The target is a MarR family transcriptional regulator from Halalkalicoccus: MSDPVELGCELLEHCEDEALELSAAVDRLETVTTDPHLTREILDTAEKRGIITREDGLIRPRRGAFVSFESEVVTKEGEFSCRRCGAGLSTGHFIRFESGEHGPFGSSCVRKVTGRE

The starting binder is a nanobody of 124 residues: QVQLVESGGGLVQPGGSLRLSCAASGFDISSAYVAWFRQAPGKEREGVSWLGRFSGIATYVDSVKDRFTISRHNANNTVYLQMNMLKPEDTAIYYCAAFDILTALIYGGDGDYWGQGTQVTVSS

Structure prediction before any mutation:
Amino acid sequence: MSDPVELGCELLEHCEDEALELSAAVDRLETVTTDPHLTREILDTAEKRGIITREDGLIRPRRGAFVSFESEVVTKEGEFSCRRCGAGLSTGHFIRFESGEHGPFGSSCVRKVTGRE
Amino acid sequence: QVQLVESGGGLVQPGGSLRLSCAASGFDISSAYVAWFRQAPGKEREGVSWLGRFSGIATYVDSVKDRFTISRHNANNTVYLQMNMLKPEDTAIYYCAAFDILTALIYGGDGDYWGQGTQVTVSS
């Protein structure tokens, strides 16, 4: 995993929300980076690529309906900390992207970061 | 007016500890990414630690990992940097920074706020 901009764009591409608040999108991107300038770059890049549209504090992912979520999440046993909430995990959930895996997450957090709940 | 005020710096022996504080006013630190930077004499300012708005998971530059801990206390509107096992190489002016990312994304502008810095000197 070498490019947080690509990882962030892939994360947004895998979101199934019809719309989400800008604050929610930023919070999901914290699982990728805590650098706010990279967060801004991710959102700008995703918009330029047509992955999202952005209006008045709302983000609309444009391609969520064509992505199969279940085939893209894998689990691993070990000792992990959830990238979303920081909780200790014995089972990590990872989202499989073209650029690599994104995680670990707990089972509920992996759904929240992709808009499945 | 937004203001960040650092305190807690000083002179400490190698192996010692200091806790830096950064009191924020004029905005709510829960809305911002927060960070500590440092600048040693004759060197460029470098990032030390970063903490986002939500996850509570902090990032550190490798040279301070496992020795420094960033935290935020929203009730006090304050950011902290706990520095343990201090080394002479940690000698620097330490700056608190905050970035109001939501305001910057909605309204434009850079959103960066900086404190005045507090001196940390590690010497025997």

The site combines a hydrophobic patch on the target's helices (L22, V26, P36, L43), the charged residues D27, E30 and R40, and loops carrying T34, R83 and R84. The nanobody's CDR2 initially meets target D27, E30 and these loops, while CDR3 and Y33 of CDR1 cover the hydrophobic patch. Numbering is sequential along each chain, with no antibody scheme applied. All structures and binding effects described here are computed, and none has been measured.

## Mutant 1: S55T+I57N

The CDR2 pair S55T+I57N is expected to enhance affinity over the starting design. Binder S55 hydrogen-bonds to target E30 through its backbone alone. Threonine keeps that bond, adds one from its hydroxyl and packs against the glutamate. Binder N57 gives up the isoleucine's packing on target R83 and G86. The closer fit around E30 may explain the gain, although neither mutation is tested alone. Both are carried forward.

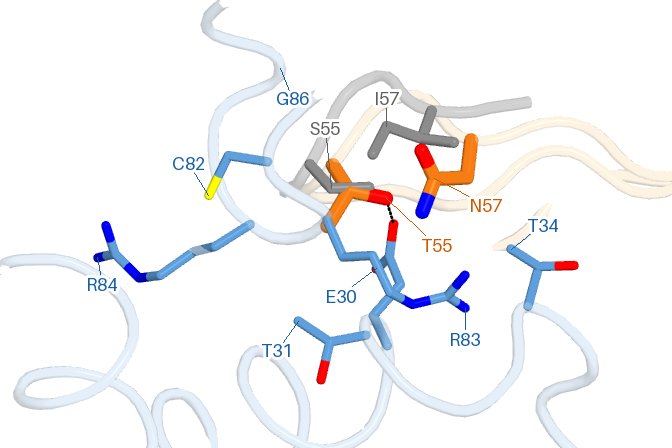
S55T+I57N near target E30, T34, R83 and R84, with old side chains in gray, new ones in orange and target residues in blue. Each close-up shows one of several predicted models, with close polar atoms joined by dashes; the discussion ignores those that don't recur across predictions.

## Mutant 2: G52Q+G109Q

With G52Q in CDR2 and G109Q in CDR3, the nanobody is less likely to bind, by the model. Q52 reaches the backbone of target E30 and rests on T34, but binder T55 loses its hydrogen bonds to E30, and binder Y33 leaves T34. Q109 also lacks the glycine's backbone bond to target R40. The new contacts seem to come at the expense of better ones, and the running best stays.

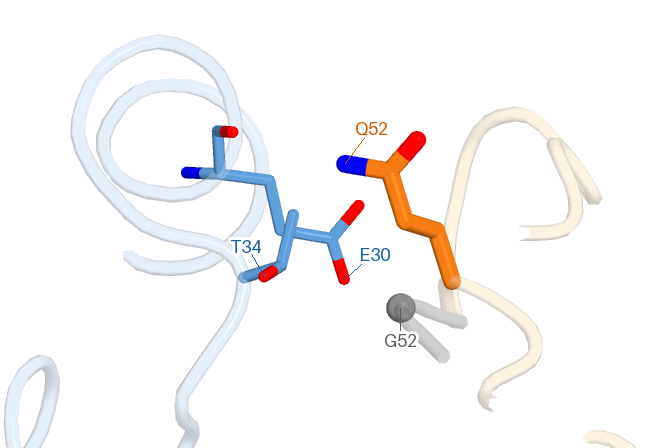
G52Q beside target E30 and T34.

## Mutant 3: I106E

The single CDR3 mutation I106E is expected to hurt. The isoleucine only grazes target L22, and the glutamate finds no stable partner. Placing a charge near a hydrophobic patch may carry a cost, but so small a contact change explains little. The mutant is set aside.

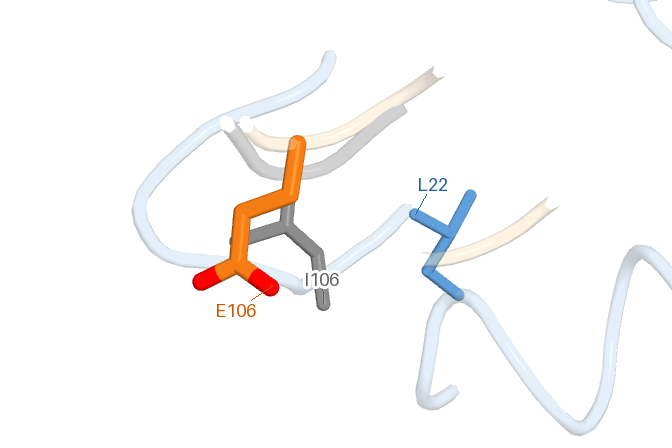
I106E beside target L22.

## Mutant 4: Y33V+A104Y+I106E

Combining Y33V in CDR1 with A104Y+I106E in CDR3 is expected to help. V33 retains contact with target P36 but surrenders the tyrosine's contacts with V26, E30 and T34. Y104 lies against target P36 and R40 and bonds to R40 through its backbone, where alanine scarcely reached. Binder L105 trades target L22 for V26, T39 and a backbone bond to R54.

Since I106E alone is unfavorable and E106 here only brushes target R54, the benefit probably comes from one or both of its partners. All three mutations enter the running best.

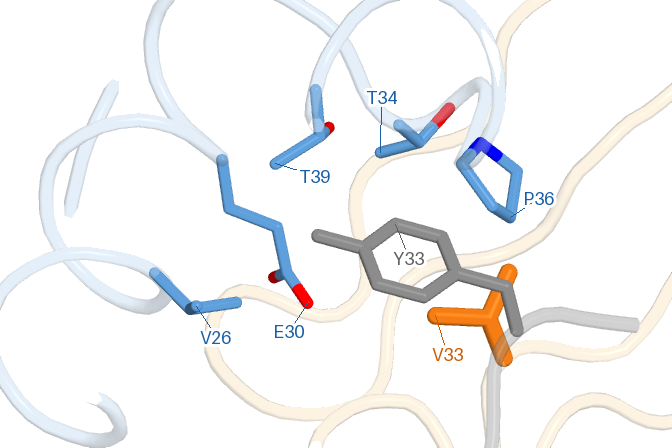
Y33V among target V26, E30, T34, P36 and T39.

## Mutant 5: G56L+Y104P

G56L+Y104P is expected to reduce affinity sharply. In CDR2, L56 gains contacts with target R84 and C85, but in CDR3, P104 loses the tyrosine's hold on target P36 and R40. The nanobody shifts, breaking the contact of its V33 with P36 and the bond from its T59 to target T34. Either the lost ring or the added bulk at position 56 could drive this movement. Neither mutation is kept.

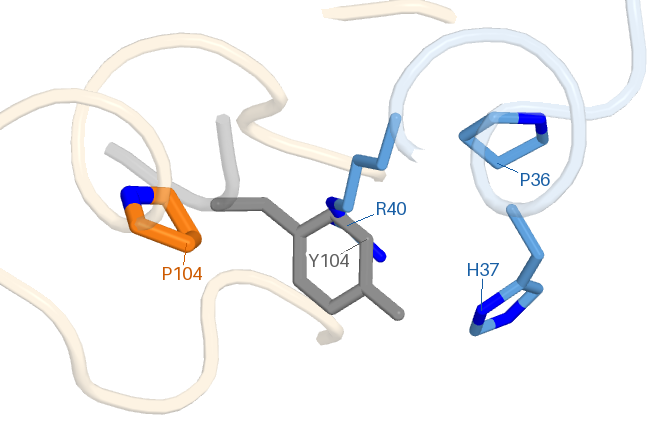
Y104P beside target P36, H37 and R40.

## Mutant 6: V33I+G52P+T55S

The model makes V33I+G52P+T55S far less likely to bind. In the running best, V33 touches target P36, G52 lies near target E30 and T34, and T55 bonds to E30. The mutant cannot be placed reliably on the target, so its contacts are unknown. Proline may distort CDR2, but the other mutations could contribute, and all are discarded.

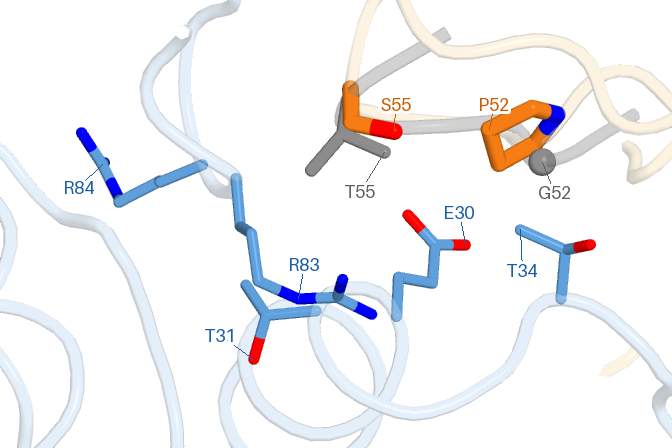
T55S and G52P near target E30, T31, T34, R83 and R84.

## Mutant 7: F99A

On its own, F99A is expected to hurt greatly. This CDR3 phenylalanine rests on target P36, and with alanine in its place no dependable binding arrangement emerges. Aromatic rings pack well against proline, and this one may also support the shape of CDR3. F99 stays.

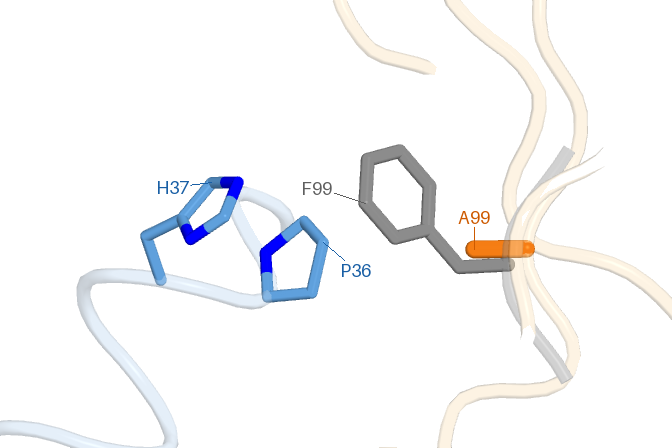
F99A beside target P36 and H37.

## Mutant 8: A58G+Y107S

A58G+Y107S is expected to leave affinity about the same. Position 58 in CDR2 makes no lasting target contact with either side chain. In CDR3, serine loses the tyrosine's hydrogen bond to target E47 and its packing on E47 and R54, while binder T55 loses its side-chain bond to target E30. These contacts appear dispensable here, unless the mutations offset each other. The running best is unchanged.

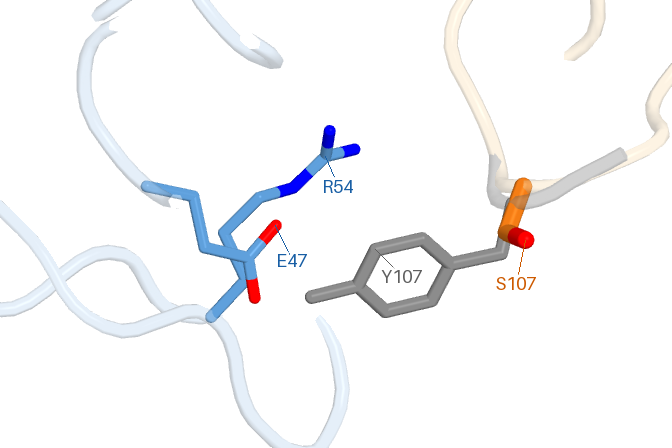
Y107S beside target E47 and R54.

## Mutant 9: W50K+Y107W

A large drop in affinity is expected for W50K+Y107W. Binder W50, at the start of CDR2, covers target T34, D35 and P36, while Y107 meets target E47 and R54. The mutant yields no trustworthy complex. Replacing a broad ring with a flexible, charged lysine is a plausible cause, though extra bulk at position 107 cannot be excluded. The pair is dropped.

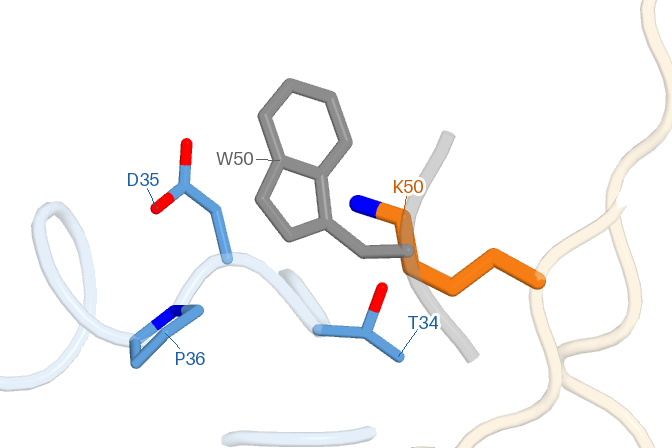
W50K beside target T34, D35 and P36.

## Mutant 10: F54Y+I101V+Y104L

F54Y+I101V+Y104L is expected to hurt substantially. In CDR2, Y54 keeps the phenylalanine's contacts and adds a hydrogen bond to target R84. In CDR3, V101 still meets target V26 and P36, but L104 retains only P36 and lets go of R40. Binder L105 and Y107 lose contacts too. The visible losses cluster in CDR3, which suggests, without isolating it, that leucine is a poor substitute for Y104. None of these mutations is retained.

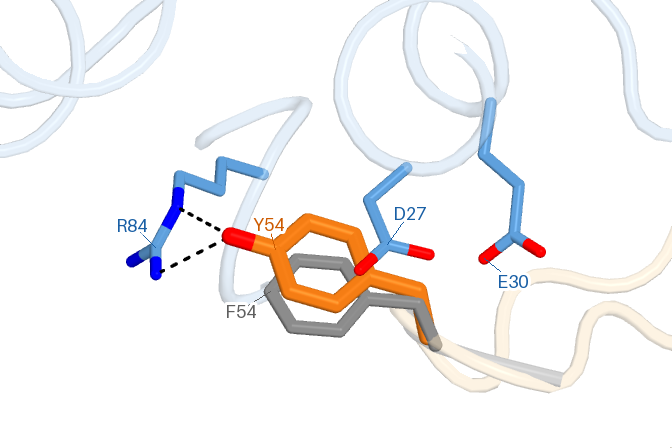
F54Y beside target D27, E30 and R84.

## Mutant 11: A32Y+A58T

With A32Y in CDR1 and A58T in CDR2, the nanobody is more likely to bind, by the model. Neither alanine has a stable target contact, nor does Y32, and T58 only skims target T34. Nearby, however, binder W50 and T59 gain backbone hydrogen bonds to T34, and binder N57 bonds to the backbone of target E30. The effect may therefore be indirect, through better seating of CDR2. Both mutations join the running best.

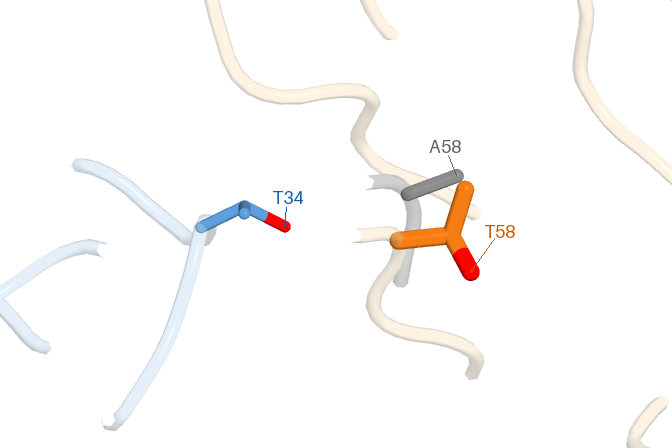
A58T beside target T34.

## Mutant 12: L105F+G109V

The CDR3 pair L105F+G109V is expected to reduce affinity greatly. F105 keeps the leucine's contacts and extends to target L22 and P36, while V109 loses the glycine's backbone bond to target R40. Binder I101 leaves P36, and binder W50 and T59 lose their backbone bonds to target T34. As in mutant 2, added bulk seems to disturb more than it supplies. The running best stands.

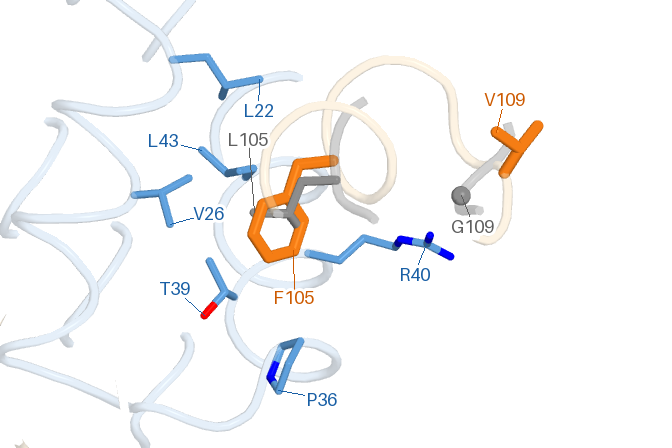
L105F+G109V near target L22, V26, P36, T39, R40 and L43.

## Mutant 13: T103R

T103R, also in CDR3, is expected to enhance affinity. Neither threonine nor arginine holds a steady contact with the target. Binder Y104 gains packing on target H37, and binder L105 returns to target L22 while losing V26 and its bond to R54. A rearranged loop may be responsible, but the contacts do not settle the cause. R103 is carried forward.

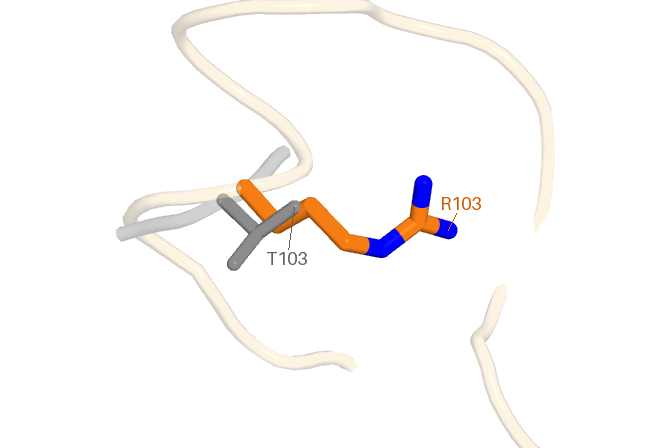
T103R, with no target residue near enough to be drawn.

## Mutant 14: G52N+L102W

G52N+L102W leaves the nanobody much less likely to bind, by the model. Before the change, G52 of CDR2 sits close to target E30 and T34, and L102 of CDR3 fits against target L22 and S23. Afterward, no reliable placement on the target is found. Either larger side chain could crowd the interface, and both are rejected.

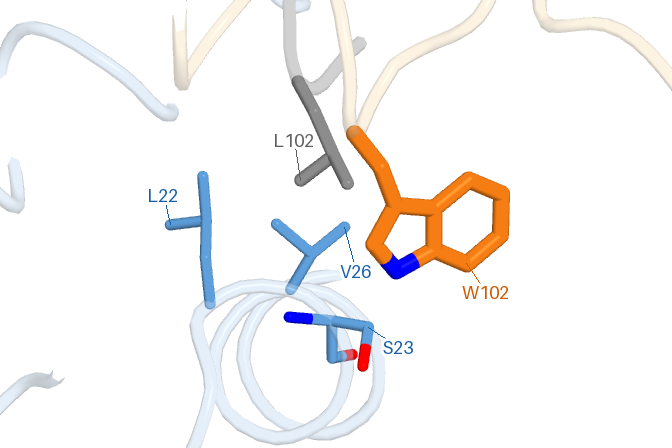
L102W beside target L22, S23 and V26.

## Mutant 15: W50H

W50H is expected to hurt. Histidine preserves the tryptophan's backbone bond to target T34 and its packing on T34, D35 and P36, so the contact partners do not explain the loss. The smaller, more polar ring may cover the same surface less completely. W50 is retained.

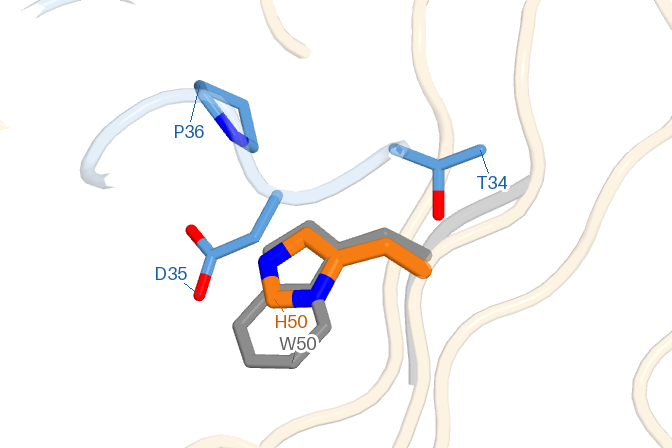
W50H beside target T34, D35 and P36.

## The final design

The overall best is mutant 13, which carries A32Y+Y33V+S55T+I57N+A58T+T103R+A104Y+I106E. By the model, it is far more likely to bind than the starting nanobody, and its interface is predicted with confidence.

Its sequence is: QVQLVESGGGLVQPGGSLRLSCAASGFDISSYVVAWFRQAPGKEREGVSWLGRFTGNTTYVDSVKDRFTISRHNANNTVYLQMNMLKPEDTAIYYCAAFDILRYLEYGGDGDYWGQGTQVTVSS

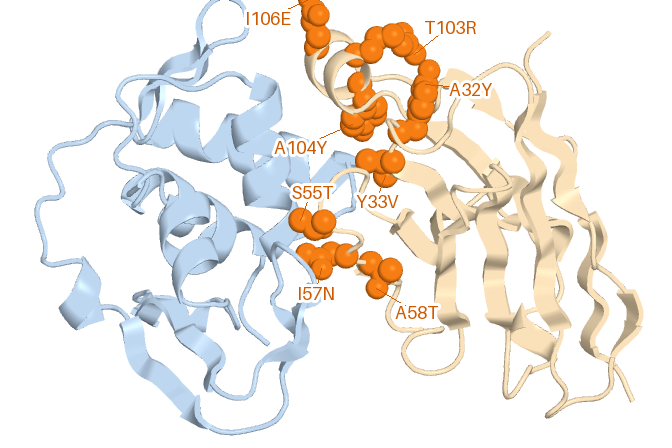
The final complex, with the target in pale blue, the binder in pale orange and side chains that differ from the start as orange spheres.

## What this target wants from a binder

The predictions favor aromatic side chains around target P36, supplied by binder W50, F99 and Y104, with V33 alongside. Single mutations support tryptophan at 50 and phenylalanine at 99, whereas the case for Y104, which also meets target H37 and R40, rests on combined mutations. Aliphatic side chains at binder I101, L102 and L105 suit the helical patch around target L22, V26 and L43.

On the polar side, the favored design pairs binder R53 with target D27 in a salt bridge and lays F54 against target D27 and R84. Small polar side chains complete the network, with binder T55 and N57 bonding to target E30, and T59 to target T34.

The predictions argue against shrinking the rings at binder positions 50 and 99. With less certainty, because the mutations come in groups, they also disfavor replacing Y104, enlarging L102 or L105, and adding side chains at G52, G56 or G109. A new contact is best judged together with those it displaces, and positions with little or no target contact, such as 103, can still improve predicted binding.